# Substitutions in a minibinder designed against Antigen B

The target is Antigen B from Eubacteriales.

Target sequence: MLKKLSFVDLIAAVIALLKKNTTAKVYDFVPQDAPSPLIYIEAAGKEPNDTKAMFCEVYRVNIHAVAEPYKGNTAIYKLINEIEEALTEDITLPEGFSLVYQISDGVEAIYEEPETKEKHAVLPIRFKVAYGYKIK

Starting binder, 82 residues: DVIYDALRRLLERYEEEGESDVPLVKKEALELLRKNGASKRFINQISRAFKTGVNIYKEMPTGGSELEIVVEVVLDVIDANA

Modelled complex:
């Protein structure tokens, strides 16, 4: 039986990379009372995407950046840049998994949260992961 | 995209010809991209895809062709950017 990479392991790898390479607190959930600036990670979905030689899945993840309210947009732009720079380094996967690609899909949205007035950005990213080989 | 198609054709030609010198194919692929004005981001992605393919081949339990695995990974990256 082939073991696929779990979202738990994938999100842990993304958190580790962002903690290493950014200055903001990183969460795998929407923090209720945590101060900005912060980053949180949303698992957006996954689907099979084999190659001829490999069993693979593509994982879609949204990186959420949240910056201070009321004081213009410089803070959110700086946090976006930190995240983009961090993601030029590949995540580290557990043994048995190969990262076929890691592709940042830009900045999908920047907006102000209606209640808190915090500046919010969404950065989608895709990971293709091989979890087994097709013999022959 | 014209650049994507040109790169696909180059890789498929070398694979069809049975080329075994992966560093040569990588050099030719990157030169093609530079000559045709591909973005620095895309060139870096393709360069990393070659390295990834080589590393995957080293971990495979069966022989097969190193170039075939490398081309498979590089085509994946091209398709992901299409």
């Amino acid at each position: 039986m082939l073991k696929k990479l779990s979202f738990v392991d994938l999100i842990a790898a993304v958190i580790a990379l962002l903690k290493k390479n950014t200055t903001a607190k990183v969460y795998d959930f929407v923090p209720q009372d945590a101060p900005s600036p912060l980053i949180y990670i949303e698992a957006a979905g996954k689907e099979p995407n084999d190659t001829k030689a490999m069993f693979c899945e593509v994982y879609r993840v949204n990186i959420h950046a949240v910056a201070e309210p009321y004081k213009g947009n410089t803070a959110i732009y700086k946090l976006i840049n930190e995240i983009e720079e961090a993601l030029t380094e590949d995540i580290t996967l557990p043994e048995g998994f190969s990262l076929v690609y890691q592709i940042s899909d830009g900045v999908e949205a920047i907006y102000e949260e209606p209640e808190t007035k915090e500046k919010h950005a969404v950065l989608p990213i895709r990971f293709k992961v091989a979890y087994g080989y097709k013999i022959k | 995209d014209v650049i994507y198609d040109a790169l696909r054709r180059l890789l498929e030609r070398y694979e069809e010809e049975g080329e075994s010198d992966v560093p040569l194919v990588k050099k030719e692929a990157l030169e093609l991209l530079r000559k045709n004005g591909a973005s620095k981001r895309f060139i870096n992605q393709i360069s990393r895809a070659f390295k990834t393919g080589v590393n995957i081949y080293k971990e495979m339990p069966t022989g097969g062709s190193e170039l075939e695995i490398v081309v498979e990974v590089v085509l994946d990256v091209i398709d992901a950017n299409a």

All structures and outcomes here are computed, and none rests on a binding measurement.

## 1. Positions 62 and 80

The first candidate has methionine in place of the binder's Thr62 and tyrosine in place of Ala80, and is predicted to bind far worse than the starting design, which remains the parent. No reliable complex emerges. In the parent, loop residue Thr62 has no lasting target contact, while Ala80 in helix 4 rests against target Tyr101 and hydrogen-bonds through its backbone to target Arg126. An aromatic ring may be too large there.

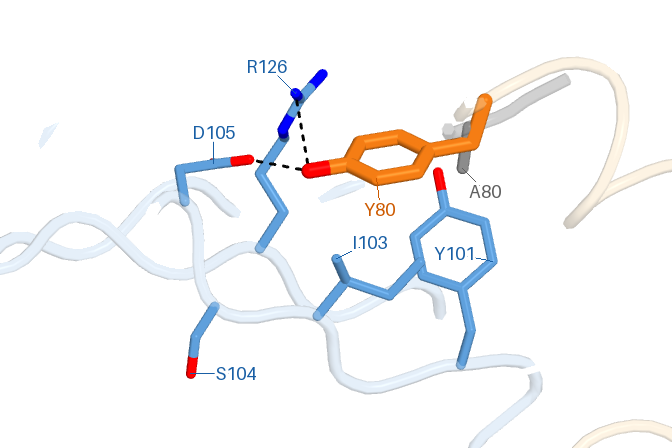
Tyrosine in place of Ala80 near target Tyr101, Ile103 and Arg126, with the old side chain gray, the new one orange and target residues blue. Only one of the repeated predictions is pictured each time, with dashes for its possible hydrogen bonds; the text follows the consensus of the predictions, so the two can differ.

## 2. Positions 56 and 73

Threonine in place of Ile56, with leucine in place of Val73, is computed to be strongly unfavorable. In helix 3, Thr56 keeps target Met54 but exchanges target Ser98 for Tyr133. In helix 4, Leu73 adds target Met54 to its contact with Val100. The binder's Thr52 loses target Val100, suggesting that a smaller, more polar residue beside a longer one disturbs the fit over this nonpolar patch.

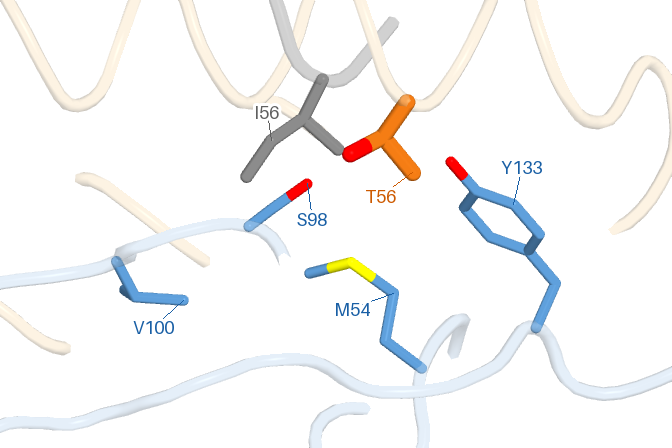
Threonine in place of Ile56, with target Met54, Ser98, Val100 and Tyr133.

## 3. Positions 56, 59, 60 and 72

This candidate carries threonine in place of Ile56, lysine in place of Glu59, phenylalanine in place of Met60 and alanine in place of Glu72. It is a much poorer predicted binder and cannot be placed confidently on the target. The parent uses these positions to meet target Met54, Ser98, Tyr133 and the Thr51–Ala53 loop. Alanine cannot reproduce the hydrogen bonds of Glu72 to that loop, though any of the substitutions could contribute.

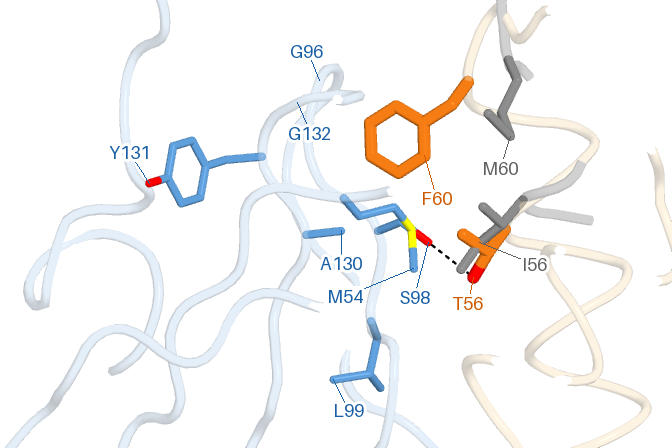
Phenylalanine in place of Met60 and threonine in place of Ile56, near target Met54, Ser98 and Tyr131.

## 4. Positions 52 and 72

Phenylalanine in place of Thr52 and tryptophan in place of Glu72 are together predicted to be severely damaging. Where Thr52 touches only target Val100, Phe52 also covers Asp90, Leu99 and Tyr101. Trp72 lies against target Lys52 and Ala53 but forfeits the glutamate's hydrogen bonds to target Thr51 and the Ala53 backbone. Broader packing apparently does not compensate for those polar interactions.

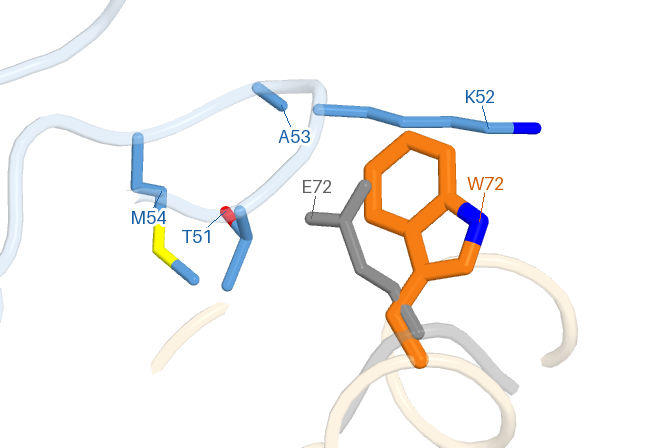
Tryptophan in place of Glu72 beside target Thr51, Lys52 and Ala53.

## 5. Positions 61 and 72

With aspartate in place of Pro61 and threonine in place of Glu72, predicted binding is far worse. Asp61 gives up the proline's contact with target Tyr133. Thr72 only leans on target Thr51, without hydrogen bonds, perhaps because a short, neutral side chain cannot engage this loop as a carboxylate does.

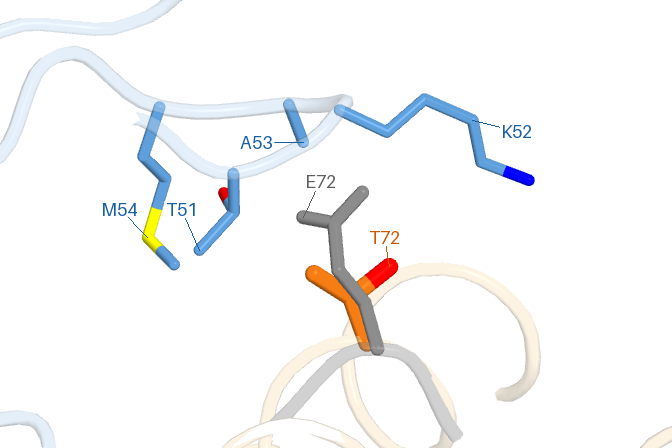
Threonine in place of Glu72 beside target Thr51, Lys52 and Ala53.

## 6. Positions 41, 52, 64 and 72

Here the binder has lysine in place of Arg41, asparagine in place of Thr52, leucine in place of Gly64 and aspartate in place of Glu72. It is a better predicted binder and becomes the parent, with all four substitutions retained.

Asp72 preserves the hydrogen bonds to target Thr51 and the Ala53 backbone and adds one to the Lys52 backbone, so the shorter acid seems well matched to the loop. Asn52 hydrogen-bonds to the backbone of target Val100, which threonine merely contacts. Lys41 keeps the bond to the target Ser104 backbone, and Leu64, previously without steady contact, grazes target Ala53. The binder's Arg48 also gains contacts with target Leu87 and Thr88. The added backbone bonds may explain the gain, but no substitution is isolated.

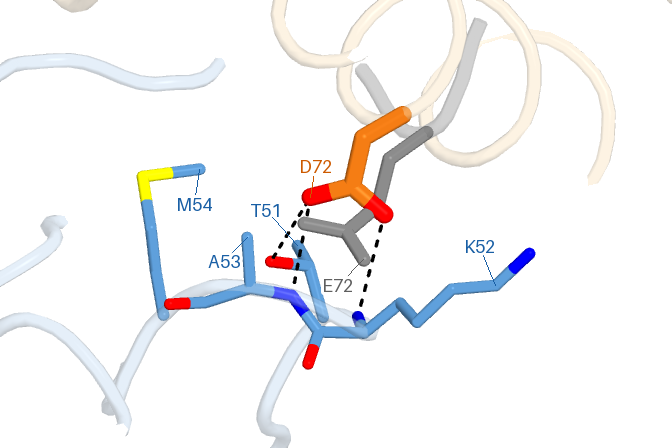
Aspartate in place of Glu72 beside target Thr51, Lys52 and Ala53.

## 7. Positions 45, 60, 76 and 77

Tyrosine in place of Gln45, alanine in place of Met60, tryptophan in place of Asp76 and lysine in place of Val77 give a much poorer predicted binder, with no dependable binding arrangement. The parent's Gln45, Met60 and Val77 contact target Ile103, Tyr133 and Tyr101, respectively, and Asp76 forms a salt bridge with target Lys128. Added bulk, lost packing and a new positive charge near that lysine are all possible causes.

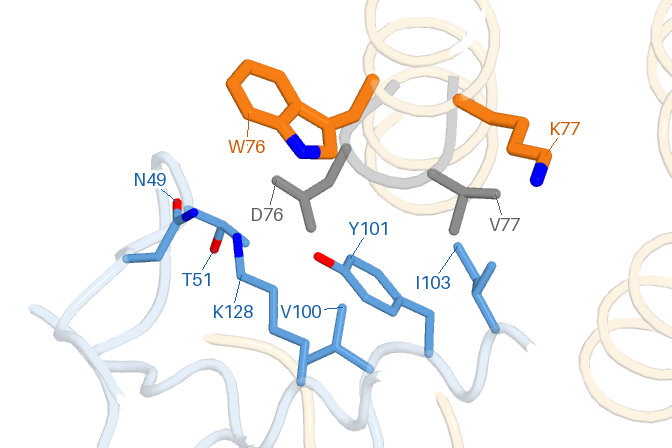
Tryptophan in place of Asp76 and lysine in place of Val77, overlaid on the parent's pose near target Thr51, Tyr101 and Lys128.

## 8. Positions 59 and 76

Lysine in place of Glu59, with serine in place of Asp76, is predicted to be advantageous, and both pass into the new parent. Lys59, like the glutamate, only brushes target Tyr133. Ser76 replaces the salt bridge to target Lys128 with a hydrogen bond, so a negative charge appears unnecessary here. The binder's Pro61 contacts target Tyr133, while Arg48 loses hydrogen bonds to the target backbone. These mixed changes do not clearly explain the gain.

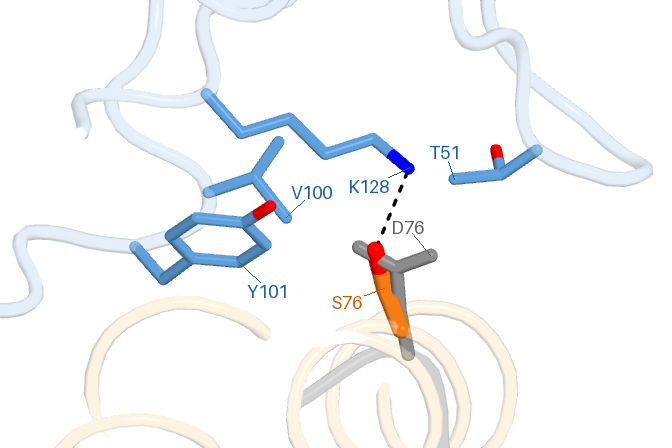
Serine in place of Asp76, with target Thr51, Tyr101 and Lys128.

## 9. Positions 63 and 80

A candidate with glutamate in place of Gly63 and glutamine in place of Ala80 is predicted to bind worse. Glu63 gains only a marginal contact with target Lys136. Gln80 keeps target Tyr101, reaches Ile103 and hydrogen-bonds to Arg126, but the alanine's backbone bond is gone and the binder's Ser76 stops packing against target Lys128. The longer side chain may displace helix 4, or the binder's loop may need glycine's flexibility.

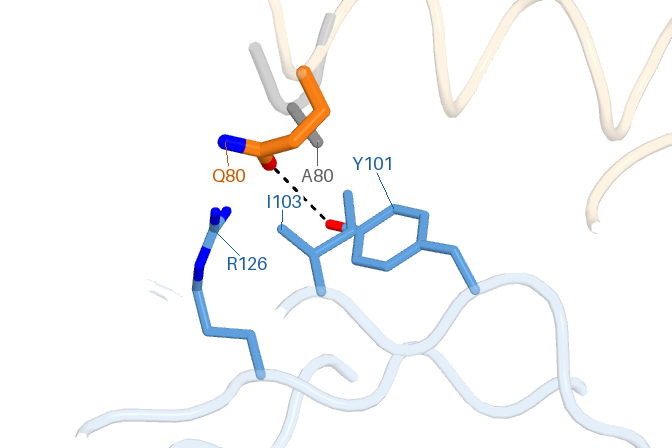
Glutamine in place of Ala80, with target Tyr101, Ile103 and Arg126.

## 10. Positions 56 and 72

Valine in place of Ile56 and serine in place of Asp72 are computed to be highly unfavorable as a pair. Val56 touches target Ser98 and Tyr133 but no longer reaches Met54 or Val100. Ser72 keeps the hydrogen bond to target Thr51 and loses those to the Lys52 and Ala53 backbone. The binder's Asn52 also releases target Val100. Both smaller side chains probably weaken the fit.

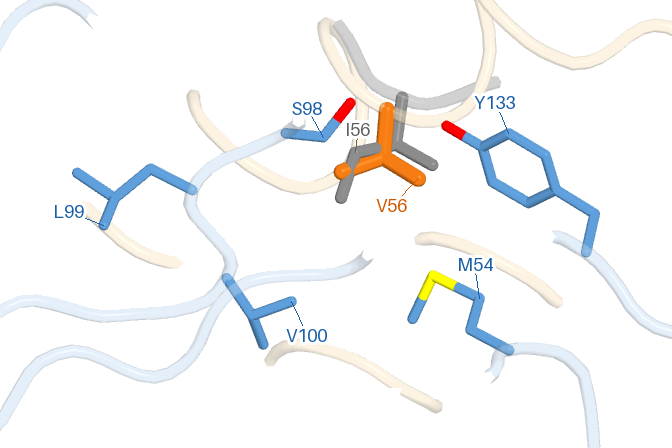
Valine in place of Ile56, with target Met54, Ser98, Val100 and Tyr133.

## 11. Positions 1 and 45

With serine in place of Asp1 and aspartate in place of Gln45, the candidate is predicted to bind better and takes over as the parent. Position 1 has no steady target contact either way. Gln45 rests on target Ile103, whereas Asp45 only skims Gln102 and Ile103. The binder's Lys41 gains packing against target Ser104, and Arg48 recovers its bond to the target Leu87 backbone. The benefit may therefore be indirect, through the seating of helix 3.

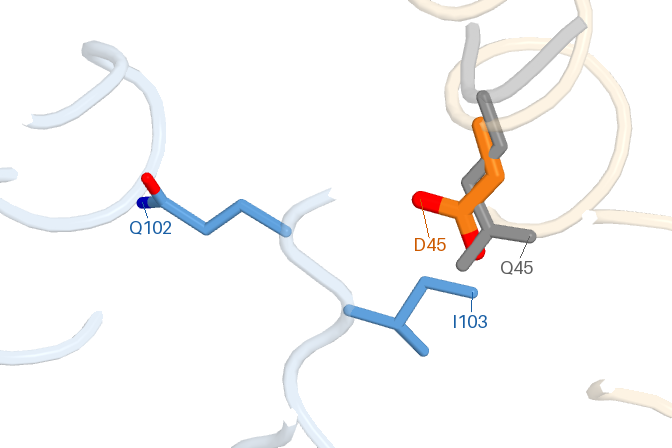
Aspartate in place of Gln45 near target Gln102 and Ile103.

## 12. Positions 5 and 27

Glutamate in place of Asp5 and glutamate in place of Lys27 are predicted to be tolerated, with essentially no change, and the parent is kept. These positions in helices 1 and 2 make no sustained target contact before or after, which probably explains why even a charge reversal matters little.

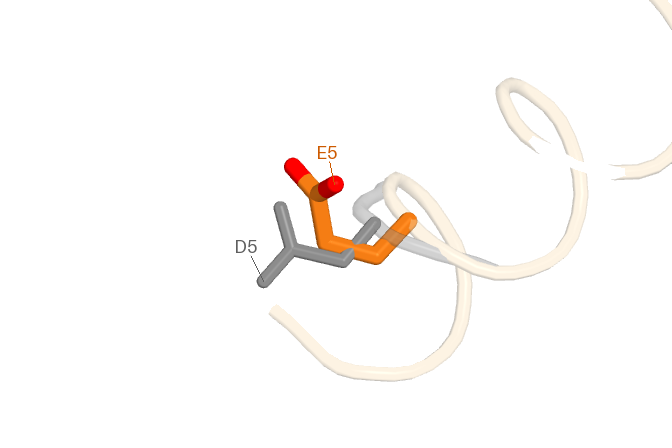
Glutamate in place of Asp5, with no target residue close enough to draw.

## 13. Positions 73 and 76

Phenylalanine in place of Val73, with glycine in place of Ser76, makes a far poorer predicted binder. Phe73 contacts target Met54 as well as Val100, while the binder's Ile56 loses both, as though the ring crowds it out. Gly76 loses the hydrogen bond to target Lys128 and barely meets target Tyr101. Glycine may also destabilize the helix.

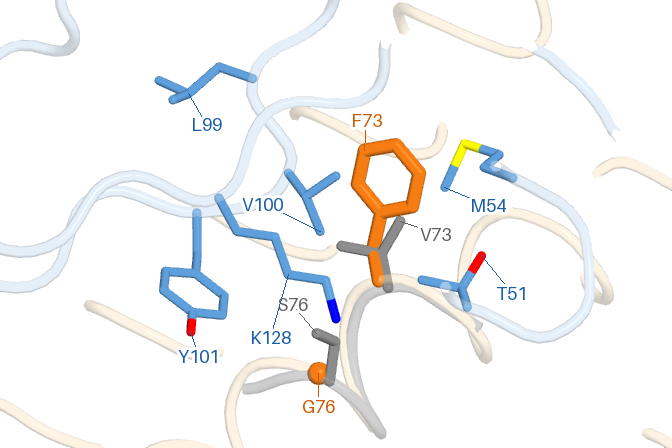
Glycine in place of Ser76 and phenylalanine in place of Val73, with target Met54, Val100, Tyr101 and Lys128.

## 14. Positions 41, 56, 59 and 64

The substitutions are arginine in place of Lys41, aspartate in place of Ile56, methionine in place of Lys59 and glutamate in place of Leu64. Predicted binding is far worse, and the binder shifts on the target. Asp56 retains only target Met54, losing Ser98, Val100 and Tyr133. Arg41 leaves target Ser104 for Thr88, Gln102 and Asp90, while Met59 and Glu64 settle against target Tyr133 and Lys52, respectively. The binder's Asp45 ends up near the like-charged target Asp90. A charge on the nonpolar patch plausibly drives the shift, since arginine at 41 suits the starting pose.

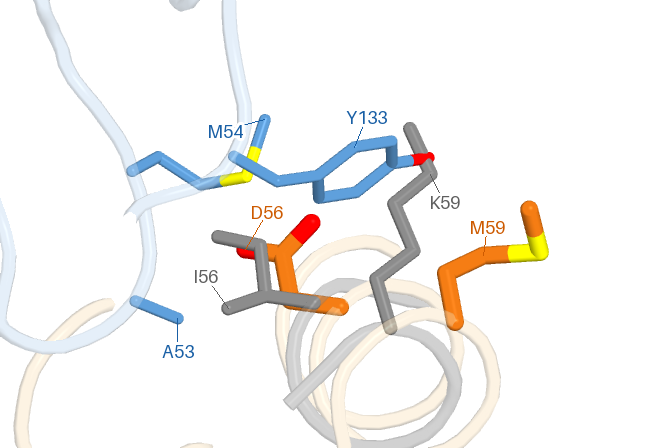
Aspartate in place of Ile56 and methionine in place of Lys59 near target Ala53, Met54 and Tyr133, with the parent overlaid on the new pose.

## 15. Positions 48, 72, 73 and 77

Asparagine in place of Arg48, tyrosine in place of Asp72, isoleucine in place of Val73 and arginine in place of Val77 are predicted to be very damaging. The binder's placement becomes uncertain. Asparagine cannot form the parent's salt bridge to target Asp90, and tyrosine lacks the carboxylate that holds the target's Thr51–Ala53 loop. The valines that meet target Val100 and Tyr101 are enlarged too, so the cause cannot be singled out.

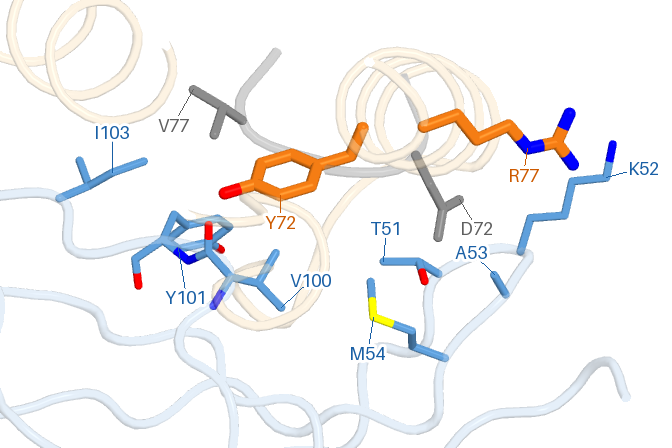
Tyrosine in place of Asp72 and arginine in place of Val77, overlaid on the parent's pose near target Thr51, Lys52, Ala53 and Tyr101.

## 16. Positions 6 and 82

Glutamate in place of Ala6 and glutamine in place of Ala82 leave predicted binding about the same, and neither is carried forward. Neither the helix 1 position nor the terminal one steadily touches the target, with the old or the new side chain.

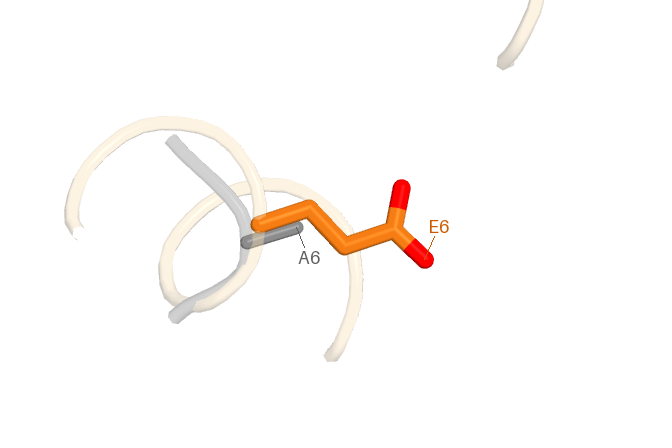
Glutamate in place of Ala6, with no target residue near enough to show.

## 17. Positions 22, 41, 72 and 80

This candidate has isoleucine in place of Val22, arginine in place of Lys41, glutamate in place of Asp72 and glutamate in place of Ala80. It is predicted to bind much worse. Position 22 stays clear of the target. Arg41 keeps its bond to target Ser104 but loses the packing, and Glu72 loses the bond to the target Lys52 backbone. Glu80 gains a salt bridge to target Arg126 and a hydrogen bond to Tyr101, yet gives up the alanine's backbone bond. Backbone hydrogen bonds may matter more here than added side-chain contacts.

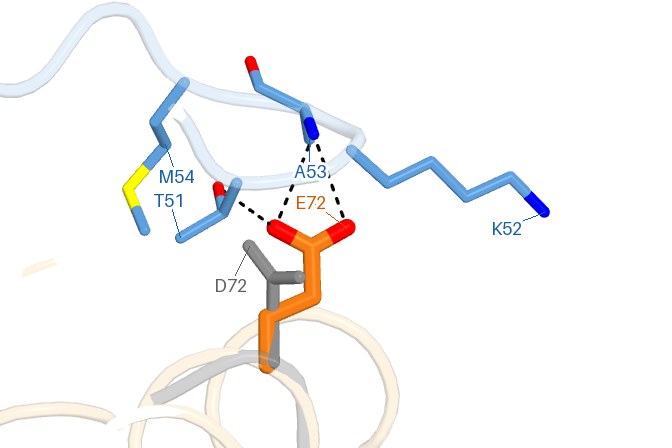
Glutamate in place of Asp72 beside target Thr51, Lys52 and Ala53.

## The resulting design

The best design is candidate 11, a far better predicted binder than the start, with a confidently modelled interface. It carries Ser1, Lys41, Asp45, Asn52, Lys59, Leu64, Asp72 and Ser76.

Final sequence: SVIYDALRRLLERYEEEGESDVPLVKKEALELLRKNGASKKFINDISRAFKNGVNIYKKMPTGLSELEIVVDVVLSVIDANA

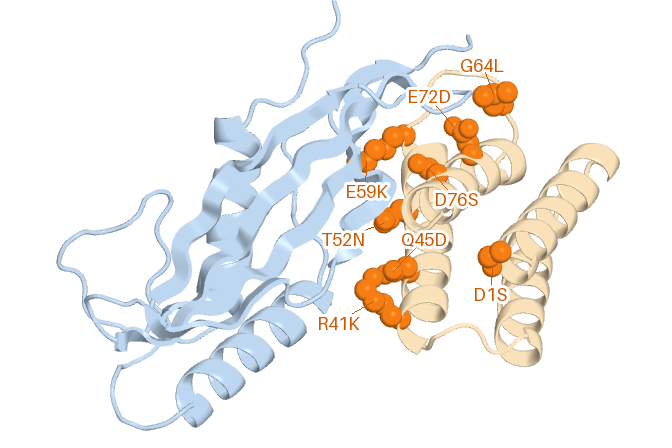
The whole final complex, with the target pale blue, the binder pale orange and side chains that differ from the start as orange spheres.

## What the target wants from a binder

Every candidate combines substitutions, so preferences at single positions are inferred. The predictions favor an interface carried by binder helices 3 and 4, with a nonpolar center. Ile56 covers target Met54, Ser98, Val100 and Tyr133, flanked by Val73 on target Val100, Val77 on target Tyr101 and Met60 on target Tyr133.

Around this center, they favor polar groups that reach the target's backbone. The binder's Asp72 holds the target's Thr51–Ala53 loop, Asn52 bonds to target Val100, and Lys41 to target Ser104. Arg48 bonds to target Leu87 and Thr88 while pairing with Asp90. Small residues suit the end of helix 4, with Ser76 hydrogen-bonding to target Lys128 and Ala80 presenting its backbone to target Arg126.

The predictions argue against a smaller or polar residue at binder position 56, loss of the acid at 72, larger residues at 73 and 80, positive charge at 77, and tryptophan or glycine at 76. Several candidates that add contacts with bulkier side chains still lose predicted affinity, so the modelled preference is for a close fit that preserves the backbone hydrogen bonds.